The target is the 16S rRNA (guanine(966)-N(2))-methyltransferase RsmD from Anaplasmataceae.

Target sequence: MLRITSGKYRGRKIFSDKFLDARPAMSIVRESVFNIISSRMSIQGSKVLDLFCGSGSLSFEALSRGAASALLVDINHYNLRLVKQTSEYLGLIDNVVLMCCDVERLSIANDQYDIVFVDPPYNNPMLVDITLNILINFNWVRNNSMIMVRVNKKTSVVFPAGYHILVERTYGTSKVIMLQCSKEA

Starting minibinder: MSLEERVKEYKRKRGLTAKVEKEITPKGNARYSVFVAPASISESSISRSDALEVFYGASEEWLEKLLAN

Predicted starting complex, target first:
Amino acid sequence: MLRITSGKYRGRKIFSDKFLDARPAMSIVRESVFNIISSRMSIQGSKVLDLFCGSGSLSFEALSRGAASALLVDINHYNLRLVKQTSEYLGLIDNVVLMCCDVERLSIANDQYDIVFVDPPYNNPMLVDITLNILINFNWVRNNSMIMVRVNKKTSVVFPAGYHILVERTYGTSKVIMLQCSKEA
Amino acid sequence: MSLEERVKEYKRKRGLTAKVEKEITPKGNARYSVFVAPASISESSISRSDALEVFYGASEEWLEKLLAN
């Protein structure tokens, strides 16, 4: 059972199913990621994009810590059904939009996001590069947007132009790389 | 034109068909689900399995931003 670690909803449940999302970000990973984010920007009022969202745990952490809204994307409709249930349980229906689609098919954004989570399945690590290019090329991110990438610790990732590595941390068998977007206006 | 009709027209101009469903949340806010499918699927027949993308819980503001593209 996943629980929110801090903020308005601290201690509240995030509904999850291990057969739908086998590798959720554990509480120590979530706490560490949000410590890094909060040291560099205010989470309050931010817009969150959660790609490959699974149970949505990172988005619900952000919302609990004061984010204004989240767009949660997953190709698996059953993941989004659980996300909807969590949003109902927390009273956050008005703060989330759910999108069932393939991230590779995303096109021109209708908004820019301040905090982005990129957590693709480990068996397809090339999705990291594909996703990072989509975010910049189709205007999903702005200058100074913070992007979290989570991959297997043995995965080598080369990031496209427009991203700067801020922090890299290993947690068990995974590593988290925090990026900042550097876009010319 | 209603917001629903404007969303359908926006998708139609891009060679797609959309079904739009509106619900009112407990707080009284309008929220929309949008099912987008290839133009070969009739609007009234769109199922989840037909959809290329589905949005749940879109606000009026969120959809207005979509339409501004």

All structures and changes in binding described here were computed, and none was measured.

The first candidate, R31K+V54M, was predicted to be severely damaging. In the binder's second strand, R31 had formed a salt bridge and a backbone hydrogen bond with the target's D94. In the third strand, V54 had paired backbone to backbone with the target's C100. The candidate could not be placed reliably on the target, so neither change could be singled out.

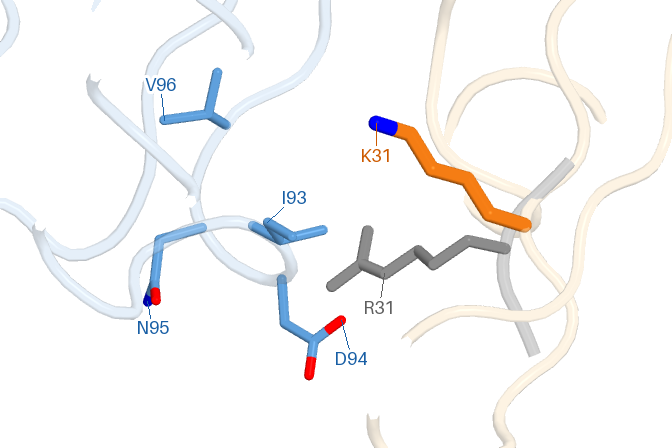
R31K beside target I93, D94, N95 and V96, with the old side chain gray, the new one orange and target residues blue. Throughout, dashed lines are the polar contacts of just the one model drawn; the text counts only contacts that most of the models share.

With V54A+G57E, predicted affinity fell steeply, and no dependable pose emerged. Both changes lay in the third strand, where G57 had grazed the target's V96 and V97. Alanine favors strands less than valine does, and glutamate brought bulk and charge near hydrophobic residues, so either might have disturbed the pairing.

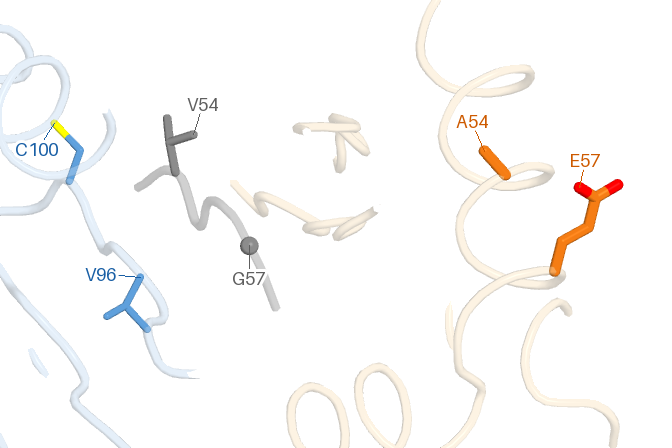
V54A+G57E laid onto the earlier pose, with target V96 and C100.

R31Y+K65Q was predicted to bind more weakly. Tyrosine rested against the target's I93 but gave up arginine's bonds to D94. In the binder's second helix, K65 had formed a salt bridge with the target's D111, whereas glutamine only brushed that area. The binder's W62 also lost a hydrogen bond to target N110. Removing positive charges from beside aspartates was a plausible cause.

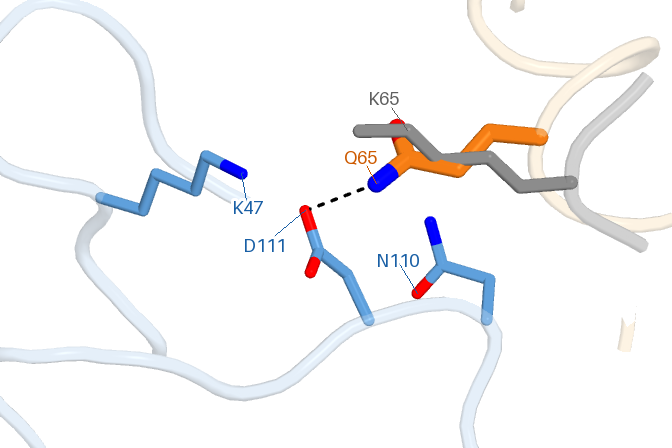
K65Q with target K47, N110 and D111.

T25I, in the first strand, was predicted to be tolerated, with no gain. Threonine had made only glancing contact with the target's I93 and D94, and isoleucine made no lasting contact. The binder's N29 and W62 lost hydrogen bonds without evident cost, and the starting sequence remained the working design.

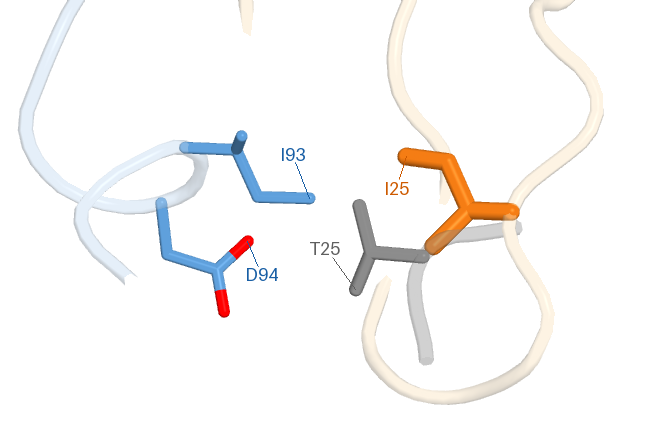
T25I with target I93 and D94.

K27Q+K65R was predicted to be highly damaging. The loop residue K27 had lain at the fringe of the target's G91 and D94, while K65 had paired with D111. Arginine preserved the charge at 65, yet the complex could not be modelled with confidence, and the earlier contacts did not explain so large a loss.

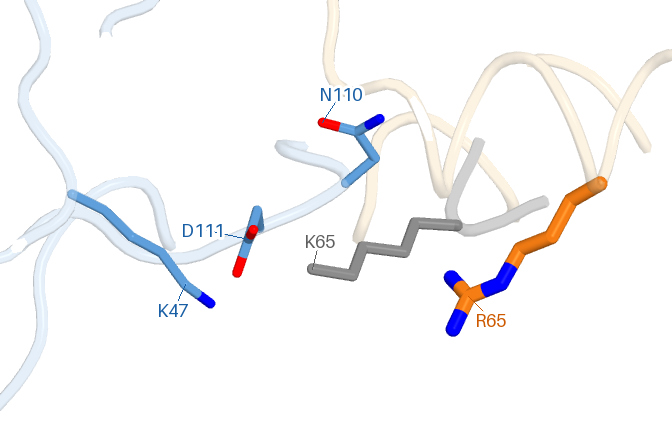
K65R laid onto the earlier pose, with target K47, N110 and D111.

Predicted affinity rose with T25S. Serine formed a hydrogen bond to the target's D94, which threonine had scarcely reached, perhaps because its hydroxyl turned more freely without the neighboring methyl group. Nearby, the binder's K27 bonded to the backbone of target G91, and R31 shifted its backbone partner from D94 to V96. This candidate became the working design.

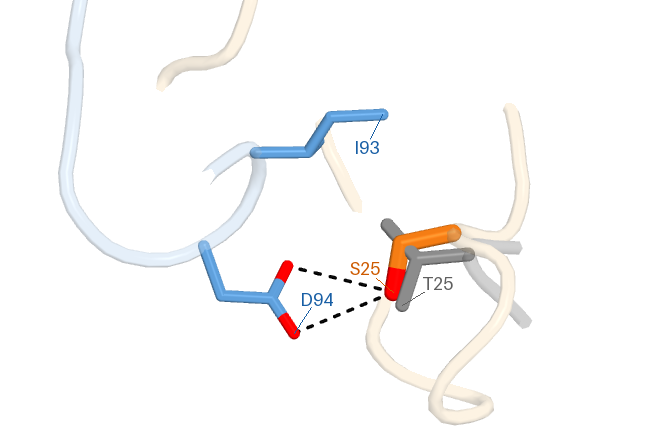
T25S with target I93 and D94.

K27R left predicted affinity essentially unchanged. Arginine lost lysine's hydrogen bond to the backbone of target G91 and only skimmed G91 and D94, while the binder's Y56 gained contact with target H77. The G91 bond appeared dispensable, and the change was not kept.

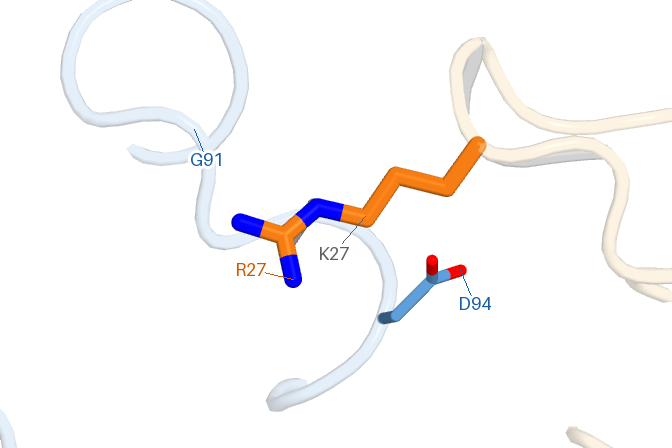
K27R with target G91 and D94.

S25T+R48P was predicted to be damaging. The restored threonine still bonded to the target's D94, although the binder's K27 lost its bond to G91. In a binder loop, R48 had leaned against the target's H77, which proline hardly reached. Threonine had already fared worse than serine, so proline was not necessarily responsible.

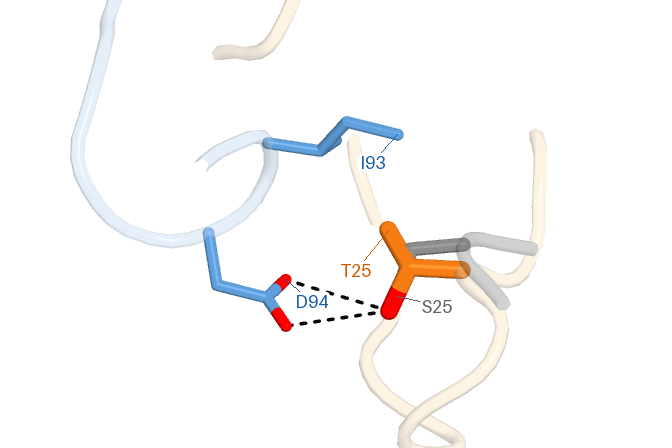
S25T with target I93 and D94.

K11Y+V54I was predicted to bind more tightly. Position 11, in the first helix, had no persistent target contact with either residue. Isoleucine, branched and suited to strands like valine, kept the backbone pairing with the target's C100. Farther away, the binder's L66 and N69 settled against target N110 and I108, while K27 and W62 lost hydrogen bonds. The contacts at the changed positions did not explain the gain. Both changes entered the working design.

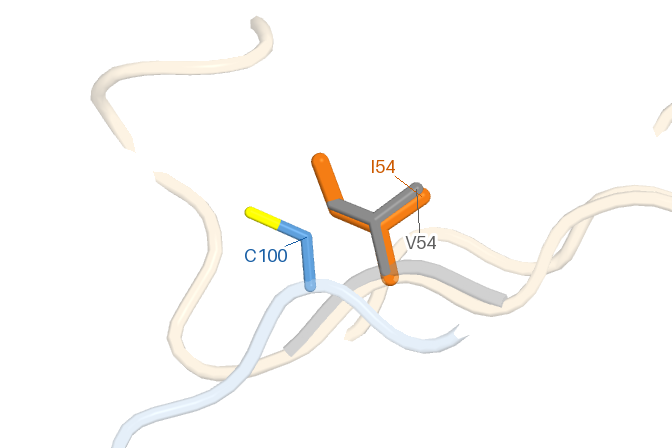
V54I with target C100.

Predicted affinity dropped sharply with F55I+A58F, both in the third strand. Isoleucine still met the target's M99, as phenylalanine had, and the new ring at 58 pressed against target V97, which alanine had only grazed. However, the binder's W62 lost V97, and K65 and L66 lost packing against D111 and N110. The added ring may have crowded out the second helix.

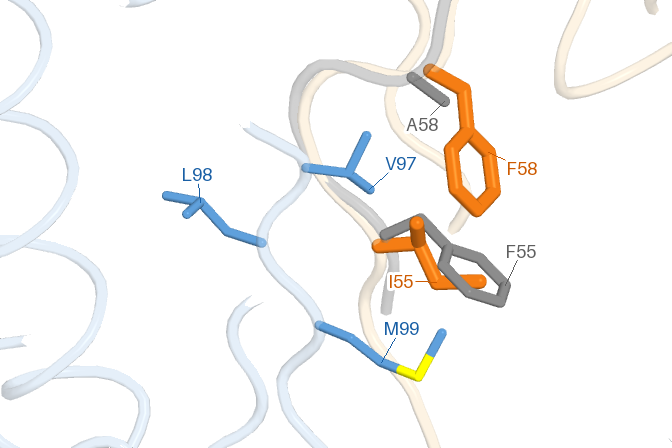
F55I+A58F with target V97, L98 and M99.

N29S+R31N, in the second strand, was predicted to weaken binding. Both new residues hydrogen-bonded to the target's D94, but neither nestled against it as the originals had. The salt bridge and arginine's bond to the backbone of target V96 also disappeared. Short polar side chains seemed to supply only part of what this site favored.

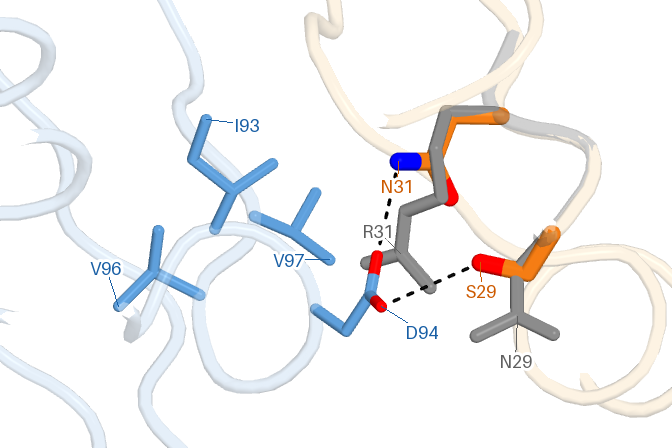
N29S+R31N with target I93, D94, V96 and V97.

E53M was predicted to be tolerated, leaving the working design as it was. In the third strand, glutamate had lain against the target's M99, and methionine reached C101 as well. A nonpolar side chain suited these sulfur-containing neighbors, but the wider contact brought no clear benefit.

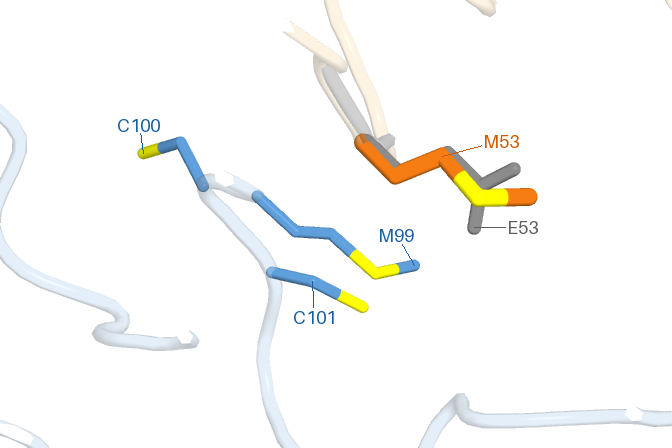
E53M with target M99, C100 and C101.

For R31Y+E53K, predicted affinity fell. Tyrosine touched and hydrogen-bonded to the target's D94, but lacked the salt bridge and the bond to V96. Lysine at 53 left target M99 for C101 and a hydrogen bond to S107. As with asparagine at 31, a neutral partner for D94 may have been a poor substitute for a charged one.

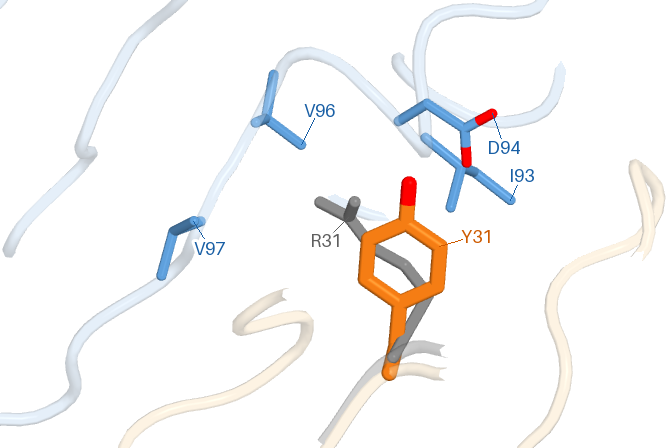
R31Y with target I93, D94, V96 and V97.

R48Q+K65H was predicted to bind more weakly. Glutamine kept contact with the target's H77, added a hydrogen bond to it and removed a positive charge near target R81. Histidine avoided lysine's proximity to target K47, but replaced the D111 salt bridge and surrounding packing with a hydrogen bond. Those losses may have outweighed any relief from repulsion.

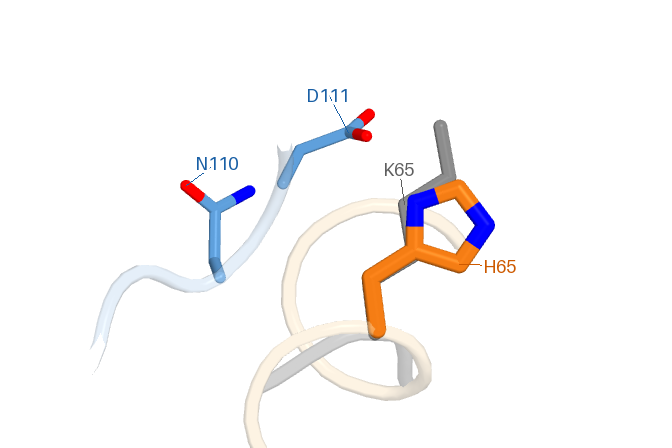
K65H with target N110 and D111.

R48F+L66Y was predicted to be damaging. Phenylalanine lay against the target's H77 and Y78, extending arginine's contact, and tyrosine met target N110 as leucine had. The binder's W62 regained its hydrogen bond to N110, but K65 no longer rested against D111. Bulk at 66 might have nudged its neighbor, though the contacts offered no firm explanation.

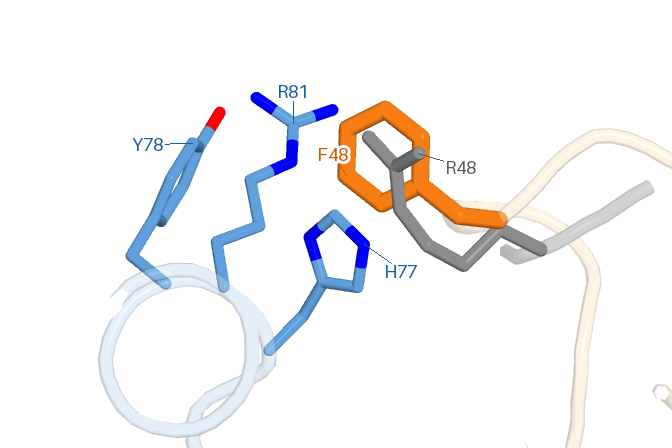
R48F with target H77, Y78 and R81.

F55W+K65D brought a large fall in predicted affinity and yielded no trustworthy pose. Tryptophan enlarged the ring that had sat against the target's M99, while aspartate put a negative charge where lysine had paired with target D111. Crowding, repulsion or both could have been responsible.

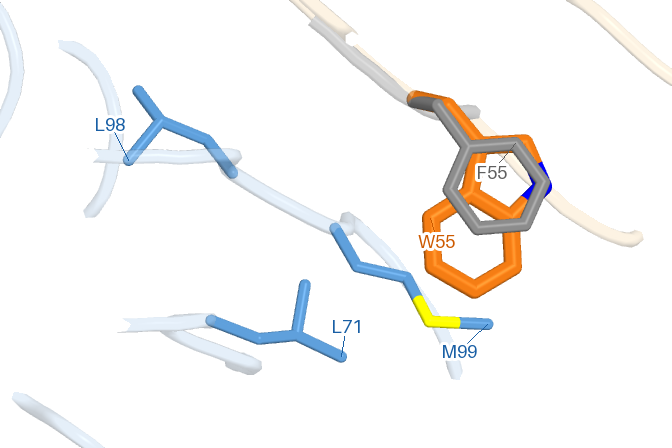
F55W laid onto the earlier pose, with target L71, L98 and M99.

E53Y+W62F was predicted to be advantageous. Tyrosine covered the target's M99 and C101, and phenylalanine retained tryptophan's contacts with target L71, V97 and N110 using a smaller ring. The binder's R31 and N69 gained hydrogen bonds to the backbones of I93 and N110, although K65 and N69 lost some packing. Methionine at 53 had also reached C101 without benefit, so that contact alone was unlikely to explain the gain. Both changes were carried into the working design.

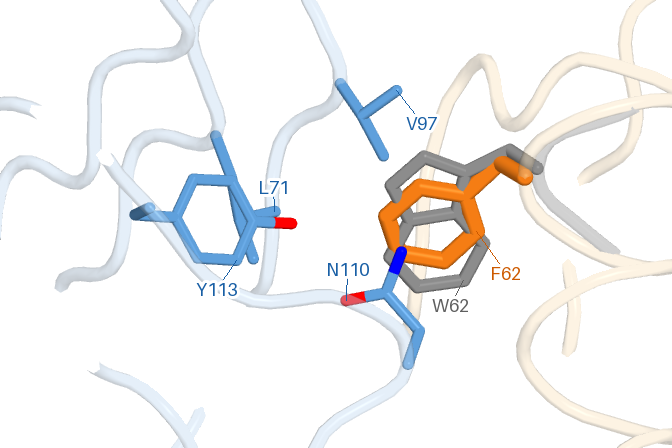
W62F with target L71, V97, N110 and Y113.

R48L+F62E was predicted to bind far more weakly. Leucine stayed against the target's H77 but could not keep the hydrogen bond arginine had made there in the working design. Glutamate lost the ring's contacts with target L71 and N110 and scarcely reached V97. Replacing an aromatic ring with a charge at this largely hydrophobic patch was the likelier cause, though it was not tested alone.

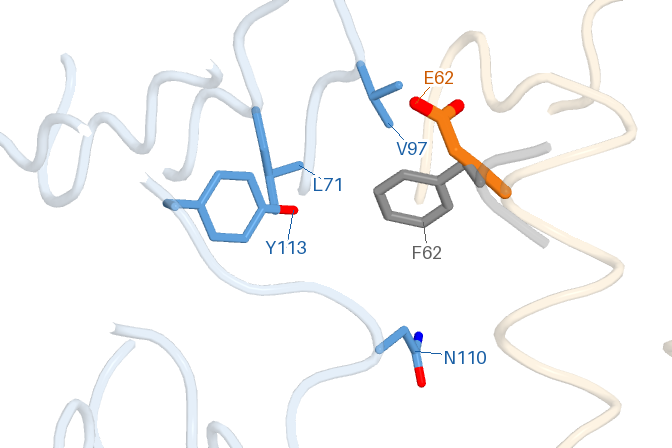
F62E with target L71, V97, N110 and Y113.

The best design overall carried K11Y+T25S+E53Y+V54I+W62F. It had a confidently modelled interface and was predicted to bind much more tightly than the starting minibinder.

Final sequence: MSLEERVKEYYRKRGLTAKVEKEISPKGNARYSVFVAPASISESSISRSDALYIFYGASEEFLEKLLAN

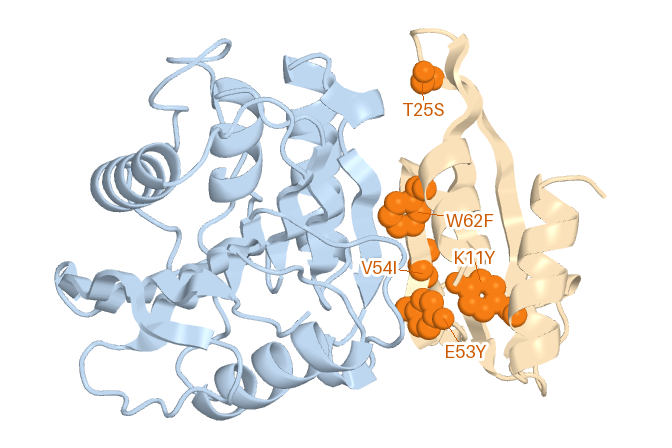
The final complex, with the target pale blue, the binder pale orange and side chains that differ from the start as orange spheres.

Against this target, the predictions favored a binder strand paired along the target's L98 to C100 through the backbones of binder residues 54 and 56. That strand did best with branched isoleucine at 54 and aromatic side chains at 53 and 55 covering target M99 and C101. Beside it, an aromatic ring at binder position 62 occupied the patch formed by target L71, V97 and N110, with phenylalanine sufficient.

Polar contacts flanked this core. The target's D94 was best served by the binder's small S25 hydroxyl, the N29 amide and the long, charged R31. The target's D111 favored lysine at binder position 65, with L66 and N69 lying along the adjoining target loop. The binder's R48 met target H77, and no candidate that replaced it fared as well.

The predictions argued against removing the charges at binder positions 31 and 65, placing acids at 57, 62 or 65, and adding bulk at 55, 58 or 66. Those cautions came from paired changes and were therefore tentative for any one position, and T25S was the only improvement traced to a single change.